A lone tryptophan, set on a strand, is the only aromatic residue in a site otherwise built from helices and loops. The site belongs to a SnoaL-like domain-containing protein from the Terrabacteria group, and the binder is a 64-residue minibinder.

Target sequence: MPTPEPDPTLAMLRRLENAVNAHDLDAVVDCFASDYLNETPAHPARGFTGSEQVRRNWTEIFGGVPDLRARVLRWAVDGDTIWGEWEMVGTRRDGHPHLMRGVIVFGVDDGRAKWSRFYLEPVDDSPVGVEPTVHAQVGAR

Starting binder: MKIVFAAENGEVVWVEEISSGRVYVYYQDKKRNVFTELLKDKEAALKFAETLMKALGVEFKRVN

Modelled complex:
């Protein structure tokens, strides 16, 4: 039987989850390569390069949502790529709920995220259902 | 630093110190789920890993 091997992509994902829940800014940043490429395909202007931007982003996030908790709900691994379904919850300083859900796809190199495609979005809990939503999206009469 | 222990049943435990000096213990179960625990230093992490491997009840061997 071949010796089982650890999964470094899932390990990186779990390390990031742990670091976020600890509100440990240095540990969060350490999950990312110095030249990390963050793509946000649903919001292309929000993409960025570099772990220094990760630090700035998470400094603001931890400051704005001091009770933030994150959970990876499910994942799938293919080689060095991992799809994680995330939920992030907390309370903003103005008292409004902070609830984010979505998928983050990470490409992992040397135990760090080298790139991502980031599809994490605020939850819209509107009661409007699927049929009127699709109707409005495609401009039906 | 990365020290890896593996069992024939597919379970893996490993200890990794990251660049910030934090030390993590990881456990990978037979279904390849991974769990992690942050420890204060390498000595604490190795003790935690040893305790974990004893509790799991199968033989682990260092593989690196």
């Amino acid at each position: 039987m071949p010796t089982p091997e650890p999964d470094p992509t899932l390990a990186m994902l779990r390390r990031l989850e742990n670091a976020v829940n600890a509100h440990d800014l240095d540990a969060v940043v350490d999950c990312f390569a110095s030249d990390y490429l963050n793509e946000t395909p649903a919001h292309p202007a929000r993409g960025f390069t570099g772990s220094e931007q990760v630090r700035r982003n998470w400094t603001e996030i931890f400051g704005g949502v001091p009770d933030l908790r994150a959970r990876v709900l499910r994942w799938a691994v293919d080689g060095d790529t991992i799809w994680g379904e995330w939920e992030m919850v907390g309370t903003r300083r103005d008292g409004h709920p902070h609830l984010m859900r979505g998928v983050i796809v990470f490409g992992v190199d040397d135990g760090r995220a080298k790139w991502s495609r980031f599809y994490l979005e605020p939850v819209d809990d509107s009661p409007v259902g699927v049929e009127p939503t699709v109707h409005a999206q495609v401009g039906a009469r | 630093m990365k020290i890896v222990f593996a069992a024939e049943n597919g379970e893996v435990v490993w200890v990794e110190e990251i660049s910030s000096g934090r030390v993590y213990v990881y456990y990978q179960d037979k279904k390849r789920n991974v769990f992690t625990e942050l420890l204060k230093d390498k000595e604490a992490a190795l003790k935690f890993a040893e305790t974990l491997m004893k509790a799991l009840g199968v033989e682990f061997k260092r593989v690196n």

Every structure and outcome here comes from computed predictions of the interface, and none from measurement. Each variant substitutes binder residues in the incumbent, the best design so far.

## Variant 1: p.Val34Ile

The substitution p.Val34Ile leaves predicted binding about unchanged. The starting design cannot be placed reliably on the target, whereas in this variant Ile34, on strand 4, rests against the target's helical Leu10, Ala11 and Arg14. Those contacts bring no clear advantage, so Val34 stays.

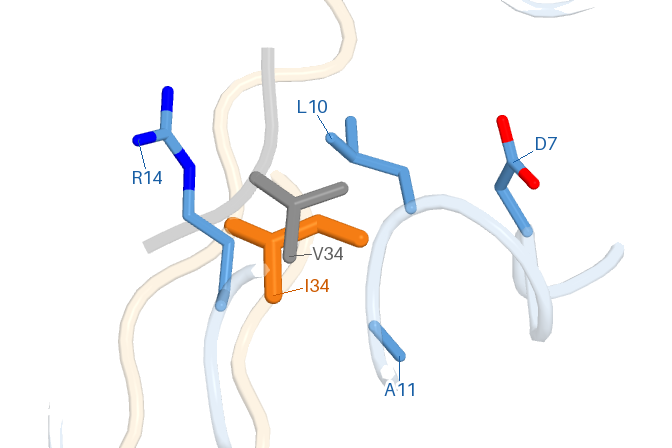
The p.Val34Ile substitution, with the old side chain gray, the new one orange, and target Asp7, Leu10, Ala11 and Arg14 blue. The close-ups each come from a single predicted structure, whose polar contacts are dashed; a bond that most other predictions lack is treated as absent in the text.

## Variant 2: p.Gln28Trp

On strand 3, p.Gln28Trp is predicted to impair binding. A flexible amide becomes a bulky aromatic ring, but neither design docks convincingly, so no contact explains the result.

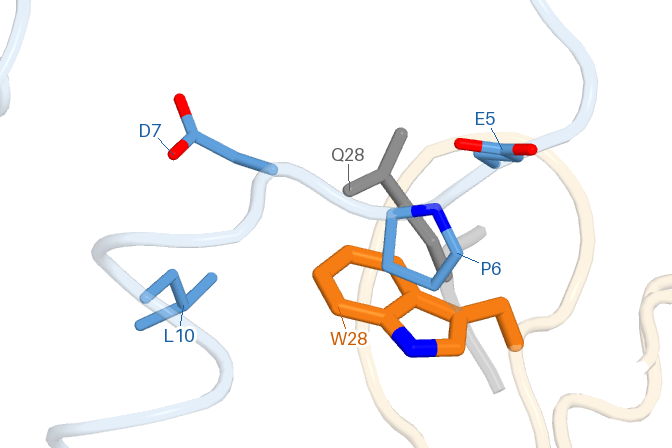
The p.Gln28Trp substitution with target Glu5, Pro6, Asp7 and Leu10.

## Variant 3: p.Gln28Lys

A positive charge at the same position, p.Gln28Lys, is predicted to impair binding. The binder's placement remains uncertain, and no partner can be assigned to the lysine. The variant is dropped.

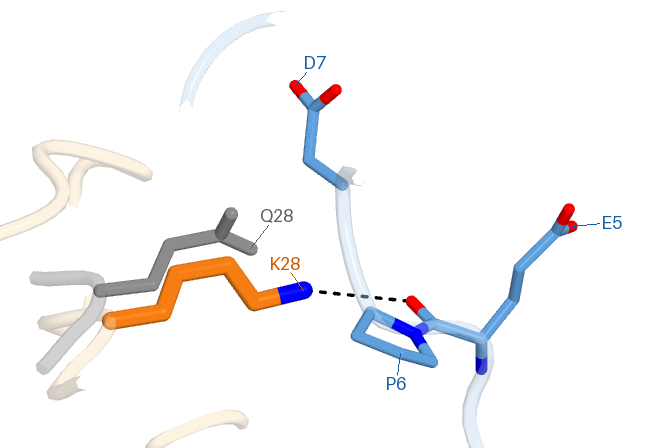
A close-up of p.Gln28Lys with target Glu5, Pro6 and Asp7.

## Variant 4: p.Tyr24Leu

With p.Tyr24Leu, predicted binding is impaired. Leucine keeps a hydrophobic side chain on strand 3 while giving up the ring and hydroxyl. Without a dependable complex the cause is unresolved, and Tyr24 stays.

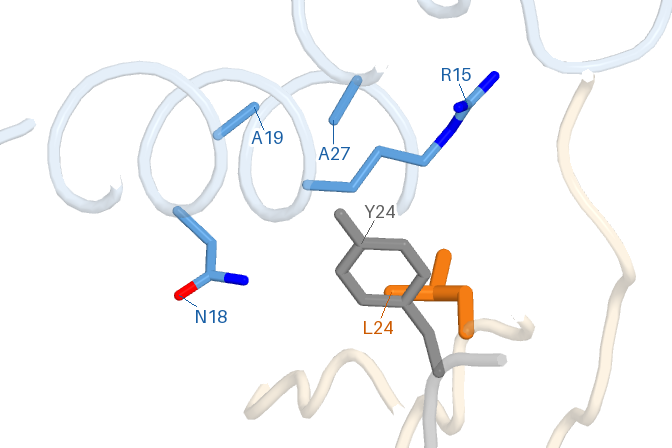
The p.Tyr24Leu substitution with target Arg15, Asn18, Ala19 and Ala27.

## Variant 5: p.Gln28Glu

Exchanging amide for acid, p.Gln28Glu is predicted to impair binding and is dropped. No reliable docking emerges. Because glutamate closely matches glutamine in shape, the cost may lie in its charge or the missing hydrogen-bond donor.

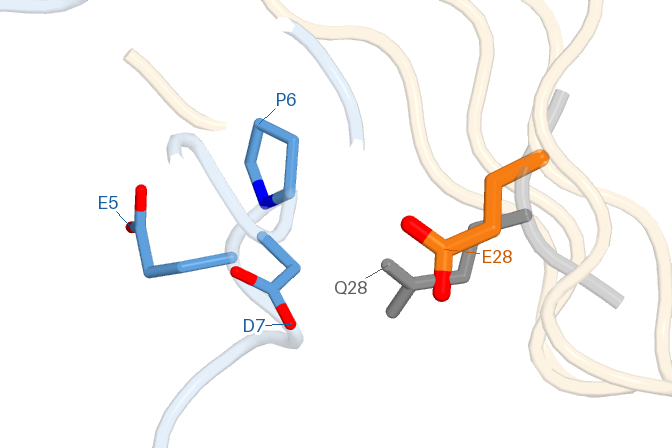
Target Glu5, Pro6 and Asp7 beside the binder's p.Gln28Glu.

## Variant 6: p.Gln28Ser

The substitution p.Gln28Ser is predicted to impair binding, and the binder still has no settled position. Serine is neutral and polar like glutamine but shorter, which hints that polarity alone is insufficient. Gln28 is retained.

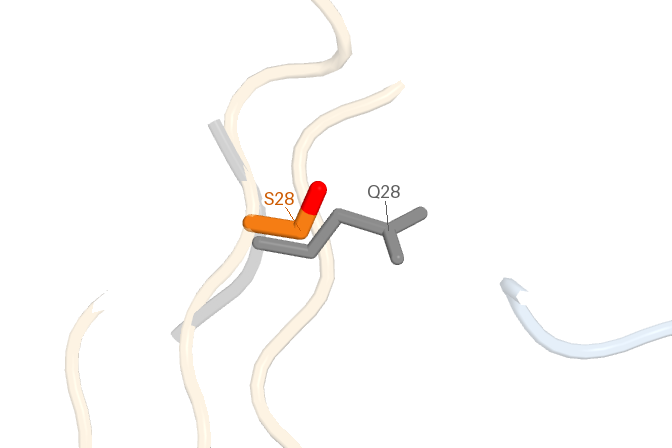
The p.Gln28Ser substitution, with the old binder laid onto the new pose and no target residue near enough to draw.

## Variant 7: p.Trp14Glu

On strand 2, p.Trp14Glu is predicted to impair binding. A broad aromatic surface gives way to a smaller acid, though neither model is certain enough to show what is lost. The starting design remains the incumbent.

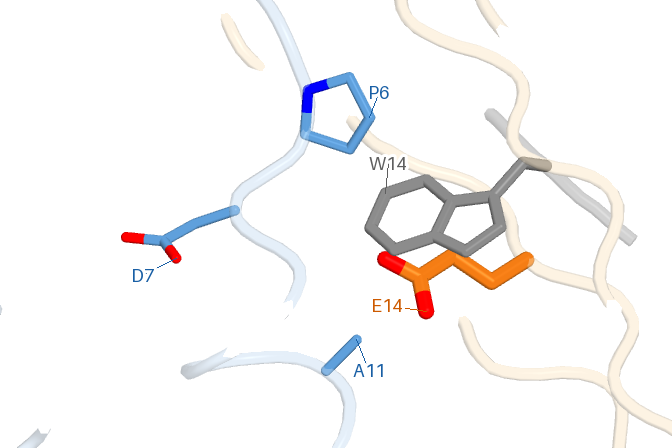
A close-up of p.Trp14Glu with target Pro6, Asp7 and Ala11.

## Variant 8: p.Asn33Glu + p.Thr36Val

Together, p.Asn33Glu + p.Thr36Val are predicted to improve binding greatly. The binder now takes a defined position, with both residues engaging the target from strand 4. Glu33 forms a salt bridge with target Arg14, and it both hydrogen-bonds to and lies against target Trp75. Val36 settles against target Arg14, Arg15 and Asn18.

A carboxylate suits a spot that offers arginine's positive charge beside tryptophan's ring NH. Valine replaces threonine's hydroxyl with a methyl, plausibly a better match for the hydrocarbon stems of the arginines. Neither substitution can be credited separately, and both enter the new incumbent.

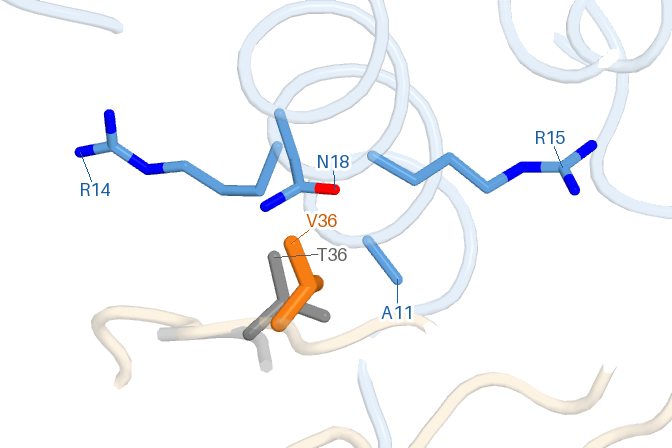
The p.Thr36Val substitution with target Ala11, Arg14, Arg15 and Asn18.

## Variant 9: p.Arg22Thr + p.Glu33Asn

The pair p.Arg22Thr + p.Glu33Asn is predicted to impair binding severely. In the incumbent, Arg22 on strand 3 makes a salt bridge with target Asp24, while Glu33 engages target Arg14 and Trp75. With both charges removed, the binder no longer docks reliably, even though Val36 remains. The lost bridges are a likely cause, but their shares cannot be separated. Both charged residues are kept.

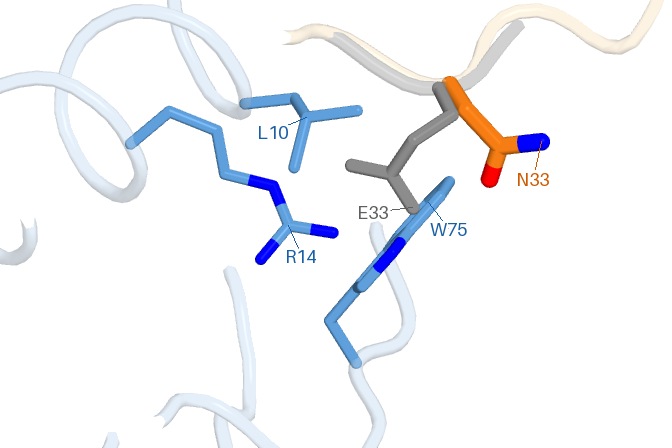
The p.Glu33Asn substitution with target Leu10, Arg14 and Trp75.

## Variant 10: p.Arg32Gln

Predicted binding is impaired by p.Arg32Gln. Arg32, on strand 4, donates a hydrogen bond to the backbone of target Glu5, while the glutamine only grazes target Leu10 and Trp75. The shorter, neutral side chain seems less able to hold the target's acidic N-terminal loop, and the incumbent stands.

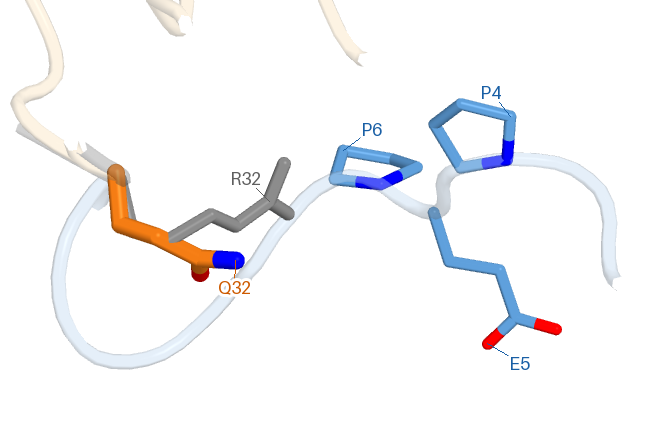
A close-up of p.Arg32Gln with target Pro4, Glu5 and Pro6.

## Variant 11: p.Glu37Lys

The charge reversal p.Glu37Lys is predicted to improve binding. Neither side chain at this strand 4 position keeps a consistent contact with the target, so direct interactions do not explain the gain. A longer-range attraction to the overall acidic target is one possibility. Lys37 is carried forward.

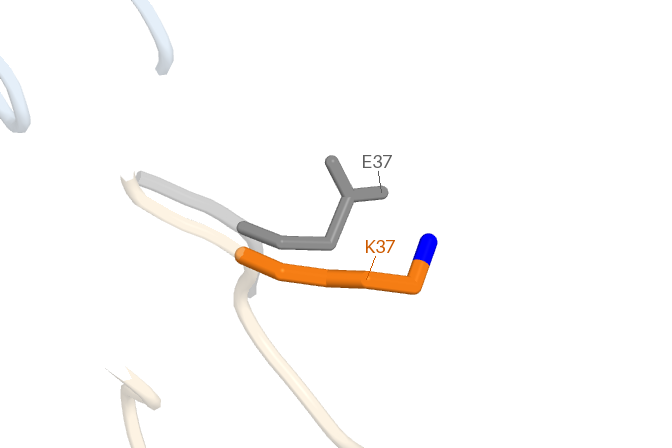
The p.Glu37Lys substitution, with no target residue close enough to draw.

## Variant 12: p.Val12Lys

On strand 2, p.Val12Lys is predicted to impair binding sharply. Val12 sits against target Pro4 and Pro6, and lysine touches these and Glu5 as well. Elsewhere, binder Gln28 and Arg32 lose their hydrogen bonds to the target backbone at Asp7 and Glu5, respectively, and binder Val63 leaves target Thr3. The long, charged side chain may disturb the seating of the whole loop. Val12 stays.

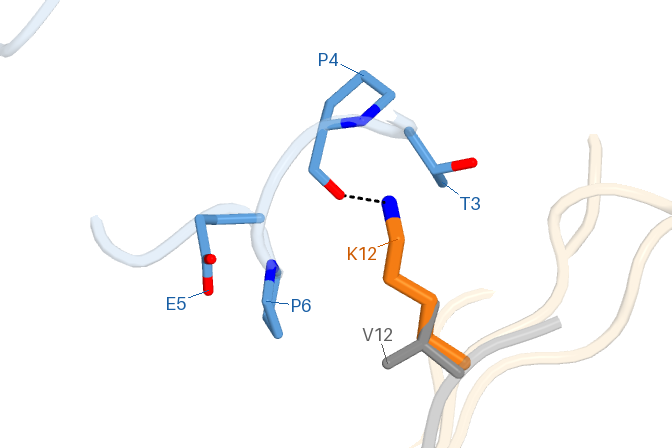
Target Thr3, Pro4, Glu5 and Pro6 beside the binder's p.Val12Lys.

## Variant 13: p.Trp14His

The substitution p.Trp14His is predicted to impair binding greatly and is dropped. Trp14 covers target Pro6 and Ala11, whereas the histidine variant yields no trustworthy complex. Taken with the earlier glutamate, this suggests that a smaller, more polar residue cannot replace the indole against these nonpolar side chains.

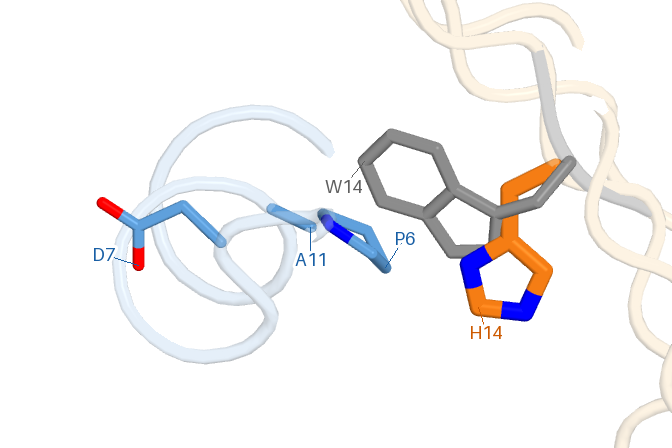
The p.Trp14His variant laid onto the earlier design's pose, with target Pro6, Asp7 and Ala11.

## Variant 14: p.Val12Ile + p.Leu38Ile

Combined, p.Val12Ile + p.Leu38Ile are predicted to impair binding severely. Ile12 keeps valine's contacts with target Pro4 and Pro6 and adds Glu5. On strand 4, Leu38 only brushes target Asp24 and Ala27, and Ile38 has no lasting contact.

The interface also shifts elsewhere. Binder Ser19 and Ser20 gain hydrogen bonds to target Arg112 and Asp30, respectively, and binder Arg22 gains a salt bridge with target Asp26, while binder Tyr26 and Val36 come away from target Arg15. The new polar contacts may not repay that lost packing, though neither substitution can be blamed alone. Neither is kept.

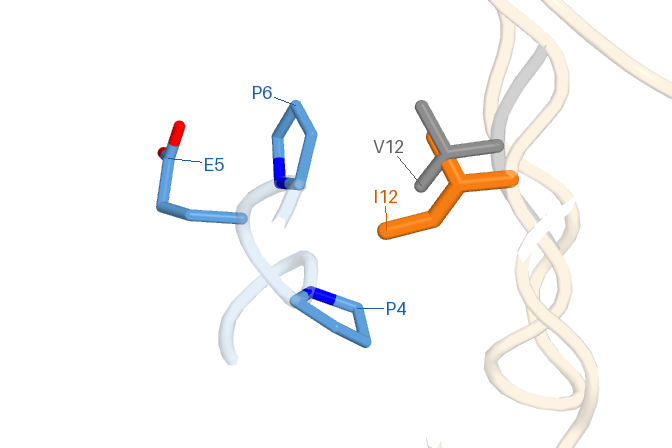
The p.Val12Ile substitution with target Pro4, Glu5 and Pro6.

## Variant 15: p.Val12Arg

With p.Val12Arg, predicted binding is heavily impaired. Arginine gives up valine's packing against target Pro4 and Pro6 and merely skims Thr3. Binder Arg32 also loses its bond to the backbone of target Glu5, and binder Val63 its contact with target Thr3. The proline rings appear to favor a compact, nonpolar neighbor, and the incumbent is unchanged.

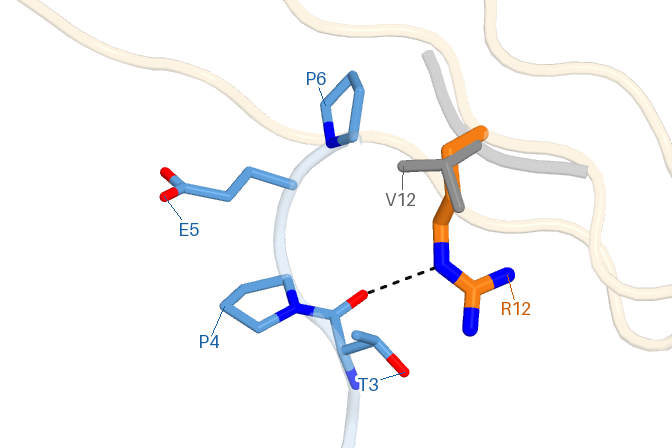
A close-up of p.Val12Arg with target Thr3, Pro4, Glu5 and Pro6.

## Variant 16: p.Tyr26Asp

On strand 3, p.Tyr26Asp is predicted to improve binding. The tyrosine lies against target Ala11 and Arg15, whereas the aspartate makes a salt bridge with that arginine. Binder Glu16 now bridges to it too, and binder Val12 and Gln28 gain packing against target Glu5 and Pro6, respectively.

In exchange, binder Trp14 leaves target Ala11, binder Val63 leaves target Thr3, and binder Arg32 loses its bond to the backbone of target Glu5. Giving target Arg15 acidic partners apparently outweighs these losses. This variant becomes the incumbent.

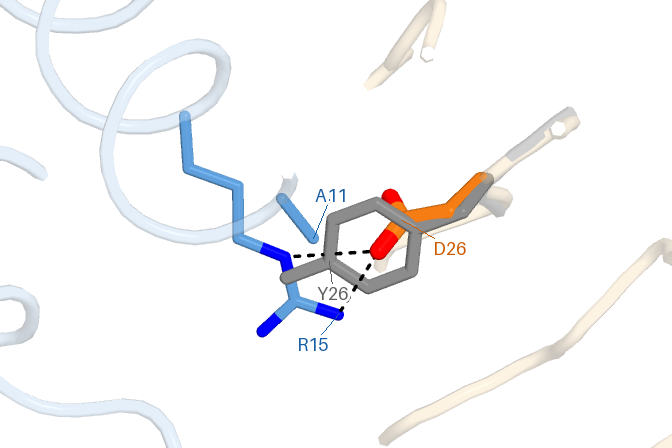
The p.Tyr26Asp substitution with target Ala11 and Arg15.

## Variant 17: p.Gln28Arg

The substitution p.Gln28Arg is predicted to impair binding sharply. Gln28 rests on target Pro6 and hydrogen-bonds to the backbone of target Asp7, and with arginine the binder's placement becomes uncertain. Glutamine may offer a combination of reach and neutral hydrogen bonding that arginine, like the earlier replacements, lacks. It is retained.

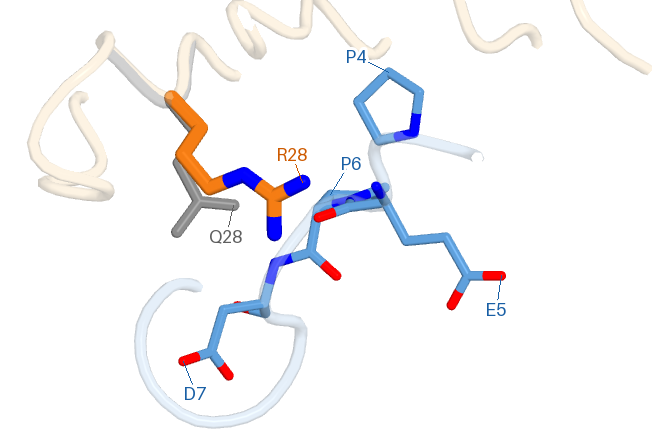
The p.Gln28Arg variant laid onto the earlier design's pose, with target Pro4, Glu5, Pro6 and Asp7.

## Variant 18: p.Val12Arg

Repeated in the binder that carries Asp26, p.Val12Arg is predicted to impair binding greatly. Valine's packing along target Pro4, Glu5 and Pro6 shrinks to a glancing touch on Pro4, and binder Ala6 loses that proline as well. The added pairing with target Arg15 does not seem to make position 12 more tolerant, and Val12 stays.

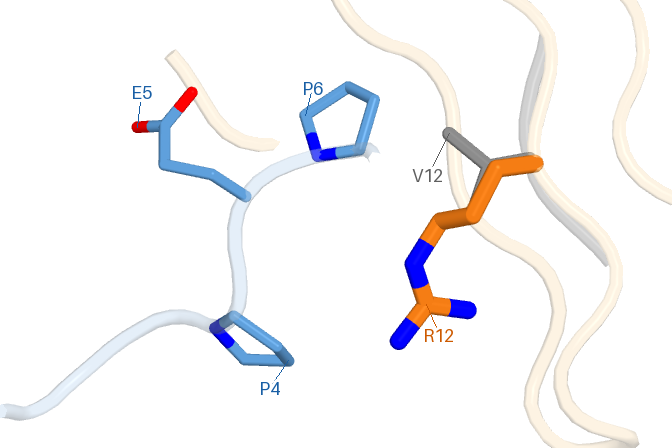
Target Pro4, Glu5 and Pro6 beside the binder's p.Val12Arg.

## Variant 19: p.Ile18Thr

On strand 2, p.Ile18Thr is predicted to impair binding severely. Threonine keeps isoleucine's packing against target Asp30 and adds a hydrogen bond to it. Binder Val4, Trp14 and Glu16 gain packing with target Pro6, Ala11 and Arg15, respectively. However, binder Asp26 loses its salt bridge with target Arg15, while binder Val12 and Gln28 slip off target Glu5 and Pro6. The new hydrogen bond may draw the binder away from more valuable contacts. Ile18 is kept.

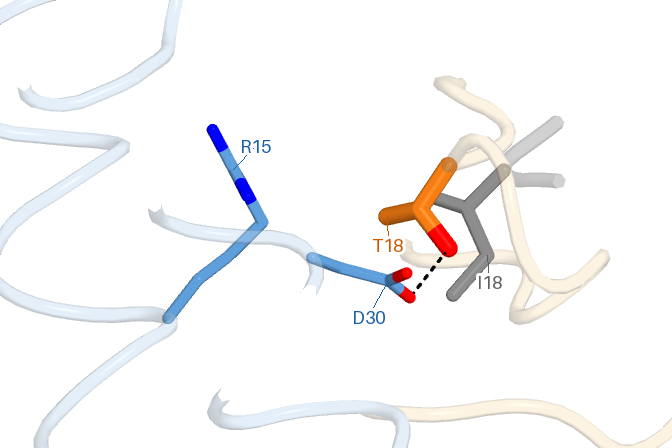
The p.Ile18Thr substitution with target Arg15 and Asp30.

## The final design

The best design is variant 16, carrying p.Tyr26Asp + p.Asn33Glu + p.Thr36Val + p.Glu37Lys. These are predicted to improve binding greatly over the start, with a confidently modelled interface.

Final binder: MKIVFAAENGEVVWVEEISSGRVYVDYQDKKREVFVKLLKDKEAALKFAETLMKALGVEFKRVN

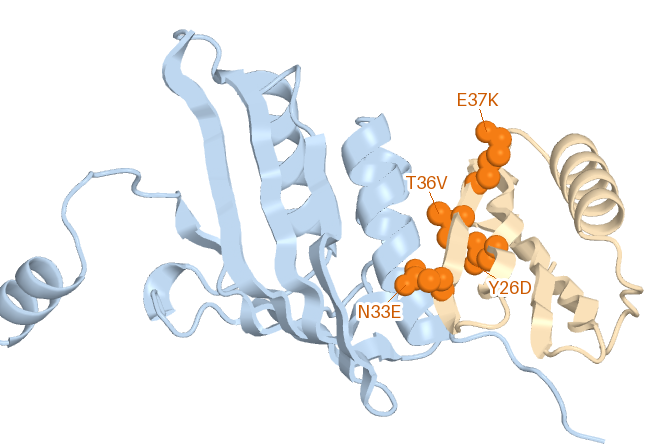
The whole final complex, with the target pale blue, the binder pale orange and side chains that differ from the start as orange spheres.

## What this target wants

The predictions favor binder strands that present acids to the target's helical arginines: Glu33 for target Arg14 and nearby Trp75, and Asp26 with Glu16 for target Arg15. Binder Val34 and Val36 supply compact nonpolar packing along that helix, with Tyr24 against target Arg15. Further along the site, binder Arg22 pairs with target Asp24 and nonpolar Ile18 meets target Asp30. Lysine is favored over glutamate at binder position 37 despite lacking a steady contact.

For the target's proline-rich loop, the models prefer a small hydrophobe at binder position 12, tryptophan at 14, glutamine at 28 to reach the backbone, and arginine at 32, which forms a salt bridge with target Asp7 in the final complex.

They disfavor long, positively charged residues at binder position 12, smaller polar ones at 14, leucine at 24, every tested replacement of Gln28, and neutralizing Arg32 or both Arg22 and Glu33. They also disfavor threonine at 18, where an added hydrogen bond comes with a lost salt bridge to target Arg15.